# Reading the interface of a thioredoxin minibinder

The binder studied here covers a patch of thioredoxin made up of an exposed β-strand, a neighboring helix and nearby loops. This surface mixes positively charged arginines with nonpolar side chains, and the 82-residue binder meets it by laying its fourth strand alongside the target's strand.

Target sequence: MTDPRFDPAAVFQVFGMRHVDTEGFDAAVVQAPGEDLRCVFLWRQDCYNCNLFKQAALLHQETLLNLGLTWFEADVYADEPLGRRFSLHGVPTFVLYRAGKRLGRITGWPGLPQFTAAILRLQDPNAENSSKAS

Starting binder sequence: GLPDDFYEEFYFEVENEKGKKAKVTLKIEGDNAELVLENKDGEKDIFFQDFGGDNDEYDNLSALEIYEILYKKFIKFYLKNL

Modelled complex:
Amino acid sequence: MTDPRFDPAAVFQVFGMRHVDTEGFDAAVVQAPGEDLRCVFLWRQDCYNCNLFKQAALLHQETLLNLGLTWFEADVYADEPLGRRFSLHGVPTFVLYRAGKRLGRITGWPGLPQFTAAILRLQDPNAENSSKAS
Amino acid sequence: GLPDDFYEEFYFEVENEKGKKAKVTLKIEGDNAELVLENKDGEKDIFFQDFGGDNDEYDNLSALEIYEILYKKFIKFYLKNL
Repeated sequence: MTDPRFDPAAVFQVFGMRHVDTEGFDAAVVQAPGEDLRCVFLWRQDCYNCNLFKQAALLHQETLLNLGLTWFEADVYADEPLGRRFSLHGVPTFVLYRAGKRLGRITGWPGLPQFTAAILRLQDPNAENSSKAS
Repeated sequence: GLPDDFYEEFYFEVENEKGKKAKVTLKIEGDNAELVLENKDGEKDIFFQDFGGDNDEYDNLSALEIYEILYKKFIKFYLKNL
């Protein structure tokens, strides 16, 4: 049994990531009322960069919690129709929604600072100069 | 890849055959590229690509060659679905 603090699967419980599948995605992520910023983590088993994200998130929990995200997740190898819905170029992929609107997505794992900056960029509809978002 | 202190930002617009446009922001910092594609509704697709390490495929790339790789990998498909 591995140390729970370094088991990548612990990320789902620590951040309260809600599992979604093809049938439930719209109701849970898009149509559910609220103004919270919703981040859908799309991943697969045997994904090196997905595990790097999970490990970084577990090691630096406060940084990710301060983003104020409502987390969802889906294993797109186990749910291929959901992966096809997003026309994925690879995993990890993070798709952002707020109040029923798709704000955009992030493909790849650049490390925590660049990921954080990308999240902030996606939630600001008038952010045309990314150098200001750092 | 590129030298560790390389830093360039590129801003331009691309258009598909249907006349739909997207803003492109490409930032290259050392071996790392960040590509942002933004449609008219303000939706942003952000792609991160690492060109570093011991991967011979990416040795000695110019900034133009990096863009050509990202175009084939991300932008071409994005425009087709725009």

All structures and binding outcomes here are computed, not measured. Each variant is compared with its parent, the best design so far. Mutations are always in the binder, and residues numbered above 82 belong to the target.

## 1. K27L + I46E + F77Y

What is the predicted binding consequence of K27L + I46E + F77Y?

Result: Decline. The drop is large, and the binder cannot be placed reliably. In the parent, binder Ile46 nestles against target Ile106, Ala118 and Leu122. Burying a charged glutamate there is probably costly, although the changes near target Arg121 (position 27) and His89 (position 77) may contribute.

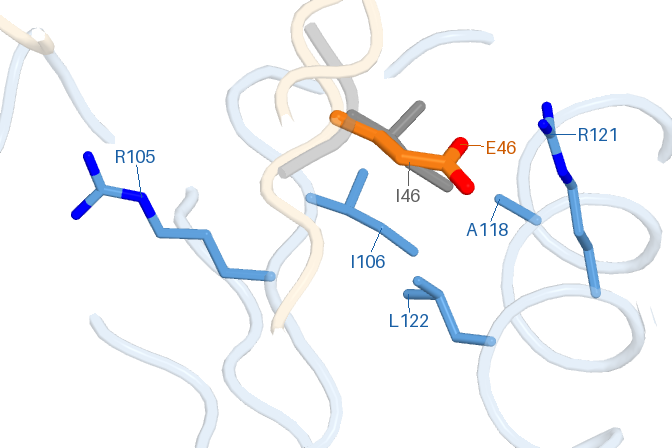
I46E near target Ile106, Ala118 and Leu122, with the old side chain gray, the new one orange and target residues blue. In every panel, a dashed line is a polar contact in that particular model; the discussion ignores those that don't recur across predictions.

## 2. G42Q + K44N + D45P

Is G42Q + K44N + D45P a predicted improvement over the parent?

Result: No, a step backward, with an uncertain binding mode. Binder Lys44 normally forms backbone hydrogen bonds with target Leu103 and Arg105, while Asp45 makes salt bridges to Arg102 and Arg105. Proline removes that charge and may distort the pairing strand, but its effect is not isolated.

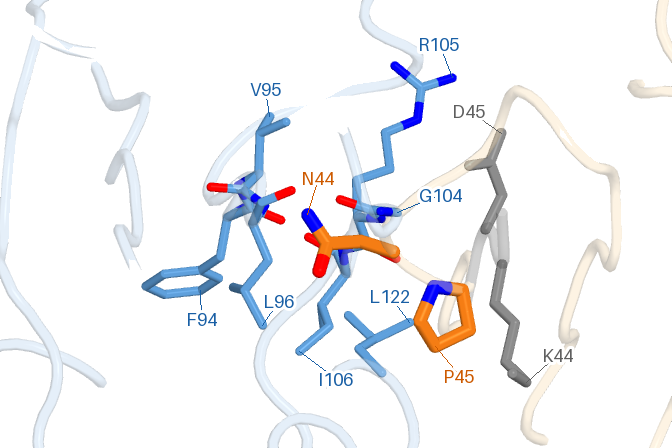
K44N + D45P overlaid on the parent's pose, near target Gly104, Arg105 and Leu122.

## 3. K23R + E34W + V36Y

What does K23R + E34W + V36Y do to predicted affinity?

Result: It lowers it sharply, and no dependable complex emerges. On the parent's third strand, Glu34 forms a salt bridge with target Arg121 and Val36 rests against it, while Lys23 has no lasting contact. The aromatic replacements remove that charge pair and may crowd the target's helix.

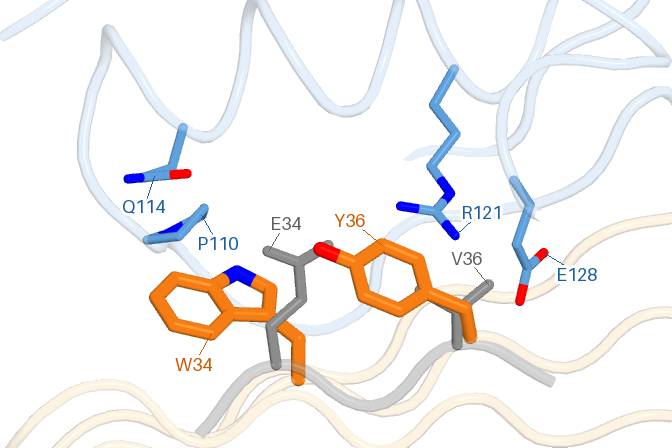
E34W + V36Y with target Pro110, Gln114, Arg121 and Glu128.

## 4. K44I + D45K

Is K44I + D45K expected to bind better than, worse than or the same as the parent?

Result: Much worse, with no clear placement on the target. Lysine at binder position 45 puts a positive charge where aspartate pairs with target Arg102 and Arg105, so repulsion is plausible. Branched isoleucine may also fit against target Arg121 and Leu122 less well than flexible Lys44.

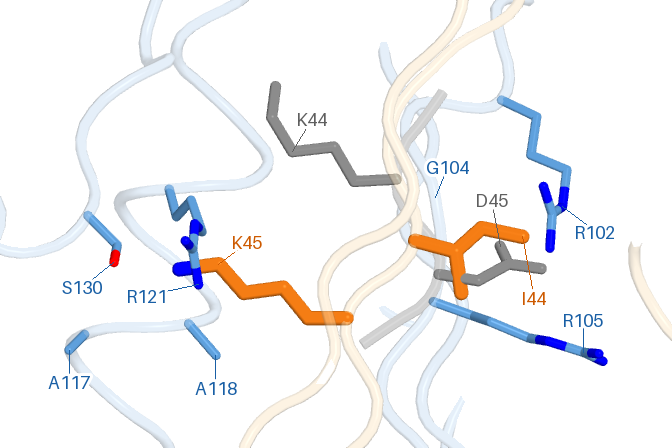
K44I + D45K overlaid on the parent's pose, near target Arg102, Arg105 and Arg121.

## 5. D45E + F74H

A quick check on D45E + F74H: predicted gain, loss or wash?

Result: A wash, so the parent stays. Binder Glu45 preserves the salt bridges to target Arg102 and Arg105. On the binder's helix, His74 still lies against target His89 and adds a hydrogen bond, but Phe77 loses touch with His89. These changes may offset each other.

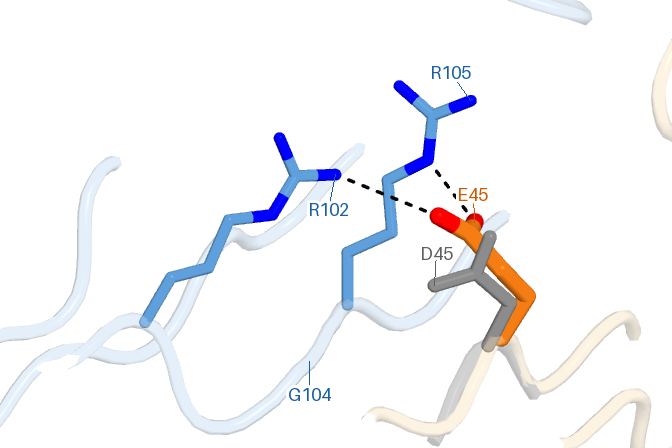
D45E beside target Arg102, Gly104 and Arg105.

## 6. V24A + K27I

Could V24A + K27I give the binder a tighter hold?

Result: Yes, a tighter hold is predicted, and this becomes the parent. Replacing Lys27 on the binder's second strand removes a positive charge near target Arg121, plausibly easing repulsion. Ile27 contacts target Ser130, which also gains hydrogen bonds from binder Tyr7 and Glu9. Position 24 makes no stable contact, though an indirect contribution remains possible.

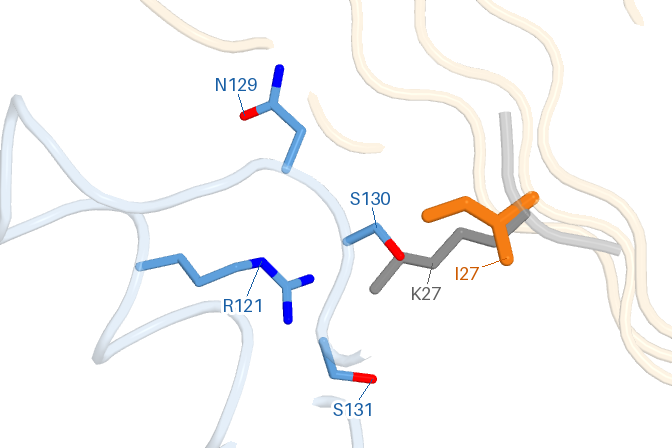
K27I with target Arg121, Asn129 and Ser130.

## 7. Y11L + E43D + K44Q

Which word describes the modelled effect of Y11L + E43D + K44Q on binding?

Result: Decline. Binder Asp43 gains a salt bridge to target Arg102, but Gln44 lacks lysine's hydrogen bonds to Ala127 and Asn129. Leu11 no longer grazes target Ser130, and binder Tyr7 and Glu9 release it too. These losses may outweigh the new bridge.

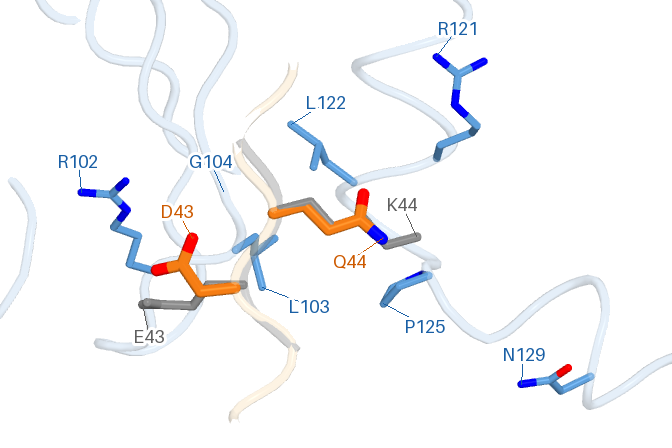
E43D + K44Q near target Arg102, Leu122 and Asn129.

## 8. K44L + K73H + N81H

Does K44L + K73H + N81H improve on the parent's predicted binding?

Result: No, it is a long step backward, leaving the complex poorly defined. Leucine cannot reproduce binder Lys44's side-chain hydrogen bonds to target Ala127 and Asn129, which may matter. The parent's Lys73 and Asn81 only brush target His89 and Ser87, but their replacements could share responsibility.

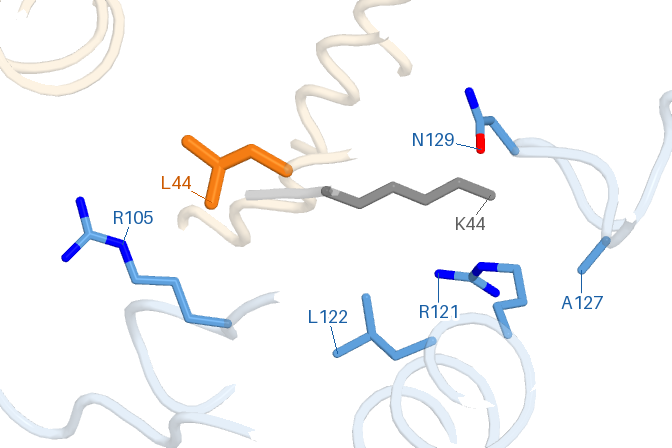
K44L overlaid on the parent's pose, near target Leu122, Ala127 and Asn129.

## 9. E38N + G42V + K73E

How does E38N + G42V + K73E affect computed affinity?

Result: It lowers it greatly, and the binder's position becomes uncertain. The original residues make only glancing contact with target Asn129, Leu103 and His89, respectively, so the contacts do not explain the drop. Binder Gly42 may allow a backbone shape that larger residues resist.

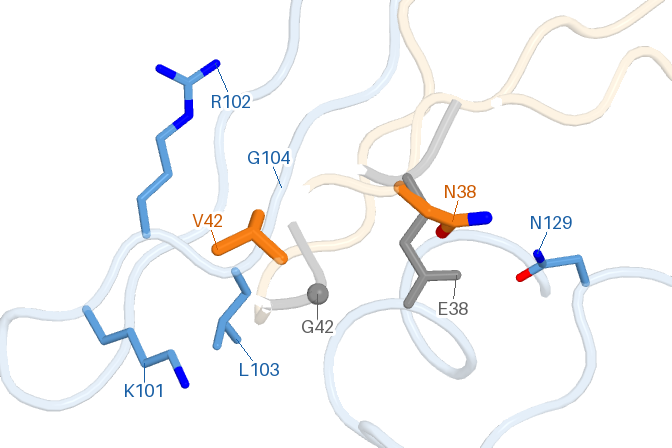
E38N + G42V overlaid on the parent's pose, near target Leu103 and Asn129.

## 10. D41K + D56P

Is predicted binding better, worse or the same with D41K + D56P?

Result: Worse. Both positions lie in binder loops, without steady target contacts in the parent. Lys41 just reaches target Lys101, and Pro56 stays out of contact. Such small differences leave the outcome unexplained, although proline might strain its loop.

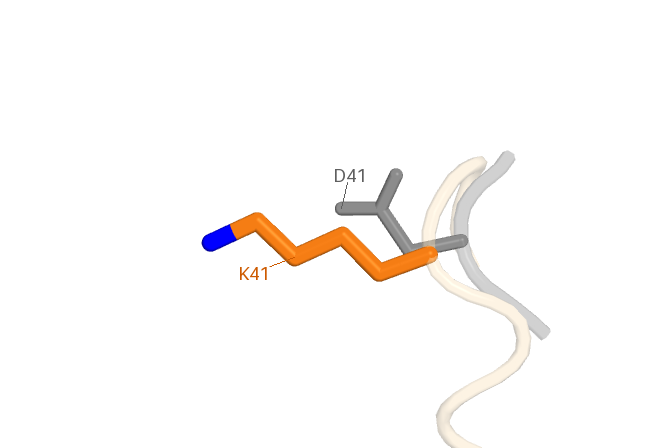
D41K, with no target residue close enough to be drawn.

## 11. N32I + E34M + D41K

Is N32I + E34M + D41K a computed gain, loss or wash?

Result: A gain, and all three mutations carry forward. On the binder's third strand, Ile32 now meets target Gln114, and Met34 trades a salt bridge for packing against Ala118 and Arg121. The binder shifts, so Glu9 leaves Ser130 to pair with Arg121, and Ile27 leans on that arginine. Better nonpolar coverage of the target's helix is a likely reason, though no single mutation is isolated.

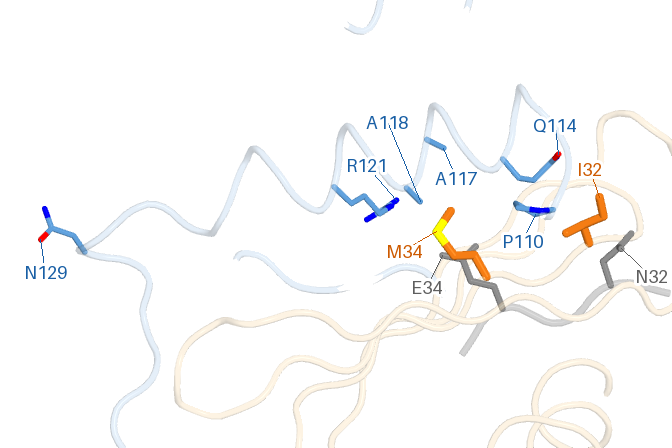
N32I + E34M with target Gln114, Ala118 and Arg121.

## 12. E9D + I27V + E43G

Might E9D + I27V + E43G tighten the binder's grip?

Result: No, the predicted grip is far looser. The shorter Asp9 and Val27 both lose target Arg121, and Gly43 gives up packing against Arg102. The binder moves, and new contacts from its Asp45 and Phe48 apparently fail to make up for the lost reach.

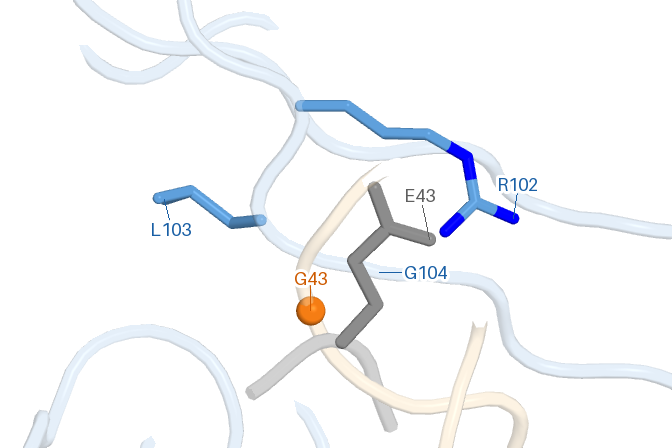
E43G beside target Arg102, Leu103 and Gly104.

## 13. K44Y + D45E + F47S

What is predicted for binding with K44Y + D45E + F47S?

Result: Decline. It is steep, even though binder Tyr44 keeps the backbone pairing and Glu45 keeps the salt bridge to target Arg105. Small, polar Ser47 loses phenylalanine's packing against target His89 and Thr107, making it the likeliest cause among the three.

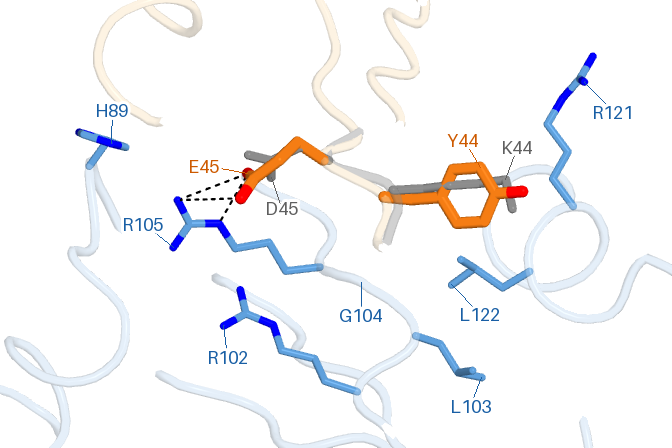
K44Y + D45E with target Arg102, Arg105 and Leu122.

## 14. K44Y + F47Y

Is K44Y + F47Y expected to improve on the parent?

Result: No, it is a step backward. Binder Tyr44 adds contact with target Pro125, while Tyr47 keeps Thr107 but loses His89. The milder decline than in variant 13 suggests that a ring at position 47 is useful, although those variants also differ at position 45.

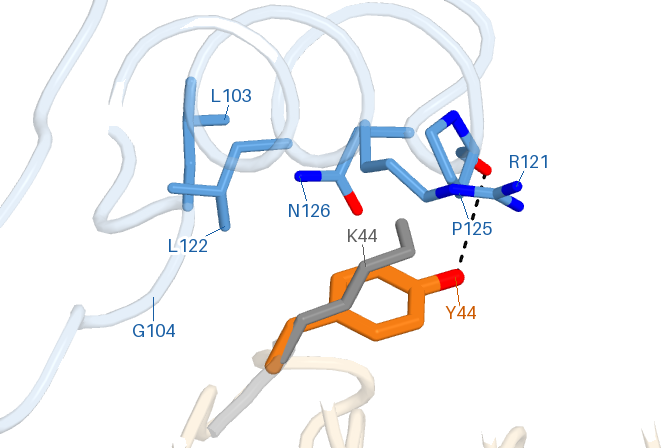
K44Y near target Leu103, Leu122 and Pro125.

## 15. E13I + K44P + F74Y

What happens to modelled affinity with E13I + K44P + F74Y?

Result: It falls sharply. Proline has no backbone amide hydrogen, and binder position 44 loses its hydrogen bond to target Leu103. The binder shifts, and its Glu9 and Ile27 lose Arg121. Ile13 has no steady contact and Tyr74 only skims the target, so disturbed strand pairing is a reasonable inference.

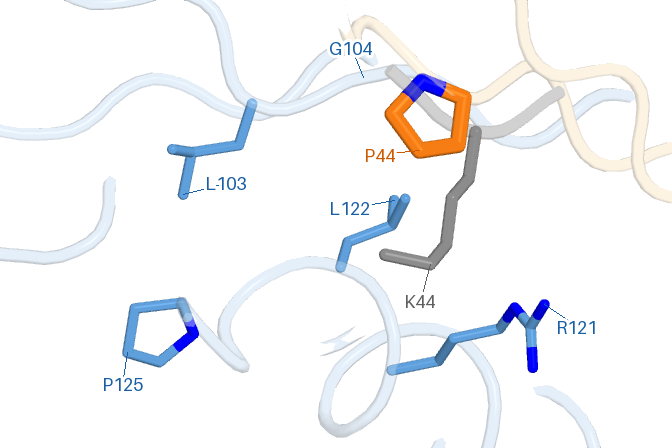
K44P near target Leu103, Gly104 and Leu122.

## 16. K18D + I27V + E65D

Does K18D + I27V + E65D leave predicted binding better, worse or the same?

Result: Better, and it becomes the parent. Binder Val27 retains only marginal contact with target Arg121, while Asp18 and Asp65 have no lasting target partners. Elsewhere, the binder's helix gains contacts: Lys73 and Phe74 with target His89, and Phe77 with Leu88. These may account for the gain, which the mutated residues' own contacts do not explain.

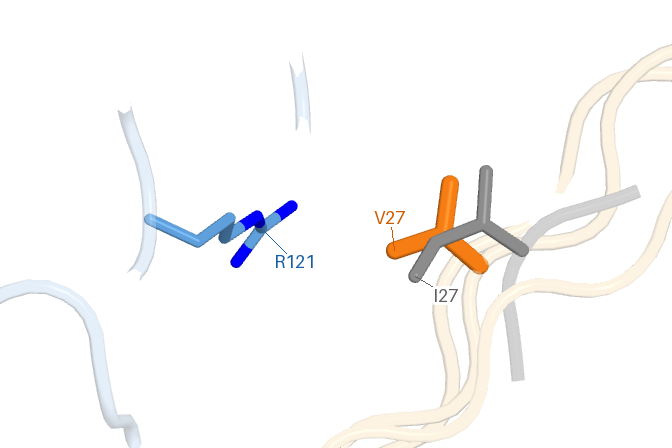
I27V beside target Arg121.

## 17. Y11V + F12T

What is the prediction for Y11V + F12T: gain, loss or wash?

Result: A large loss. Neither position on the binder's first strand holds the target before or after, yet binder Met34 loses contact with target Ala118. Removing two aromatic side chains may unsettle the sheet that supports the interface.

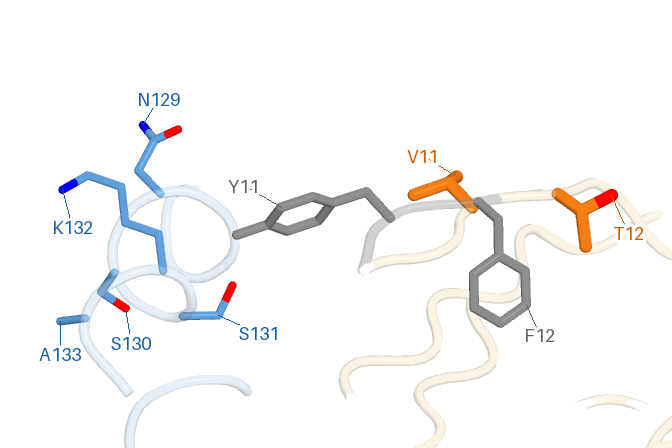
Y11V + F12T with target residues Asn129 through Ala133.

## 18. F12I + I46K + F77D

Could F12I + I46K + F77D strengthen the hold on the target?

Result: No, the predicted hold is much weaker, with no trustworthy arrangement of the complex. Charges replace binder Ile46, which faces target Ile106, Ala118 and Leu122, and Phe77, which covers Leu88 and His89. Both probably suit these packing sites poorly, and F12I may also affect the fold.

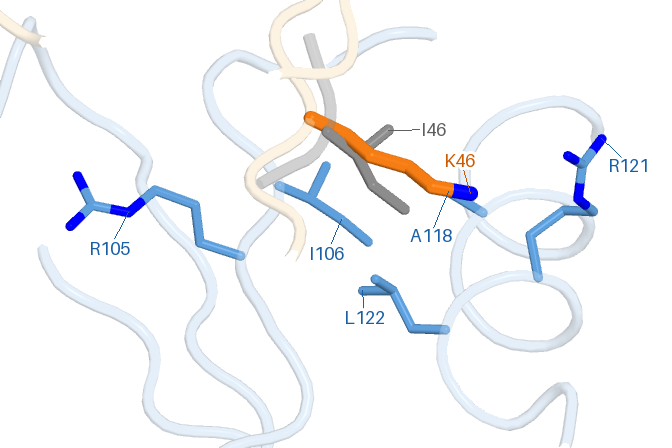
I46K near target Ile106, Ala118 and Leu122.

## What thioredoxin wants from a binder

Variant 16 is the best design overall, with a confidently modelled interface and far better predicted binding than the start. It carries K18D + V24A + K27V + N32I + E34M + D41K + E65D.

Final binder sequence: GLPDDFYEEFYFEVENEDGKKAKATLVIEGDIAMLVLENKKGEKDIFFQDFGGDNDEYDNLSALDIYEILYKKFIKFYLKNL

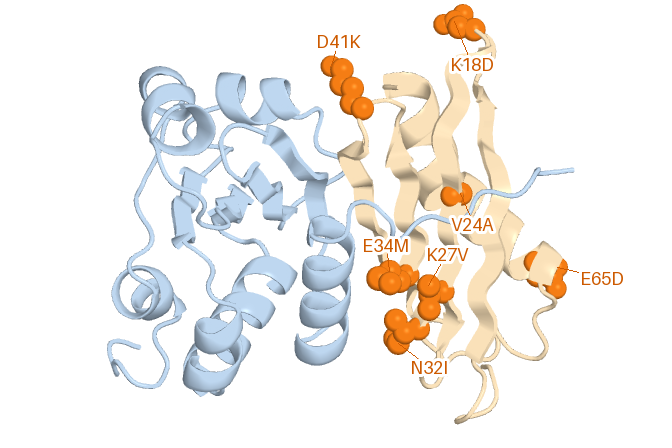
The final complex, with the target pale blue, the binder pale orange and side chains that differ from the start as orange spheres.

The predictions favor a binder strand whose backbone, at positions 44 and 46, pairs with target Leu103, Arg105 and Thr107. Nonpolar Ile46 and Phe48 cover the patch around target Ile106 and Ala118, while phenylalanines at 47, 74 and 77 gather around His89. An acidic residue at 45 complements target Arg105, and Arg121 is well served by a long acid at binder position 9 and a flexible nonpolar side chain at 34.

The predictions disfavor charge at binder position 46, positive charge at 27 or 45, proline in the pairing strand, bulky rings at 34 and 36, and loss of the aromatics at 11, 12 and 47. Every variant replacing Lys44 also fares worse. Because these mutations all come in combinations, each preference remains an inference.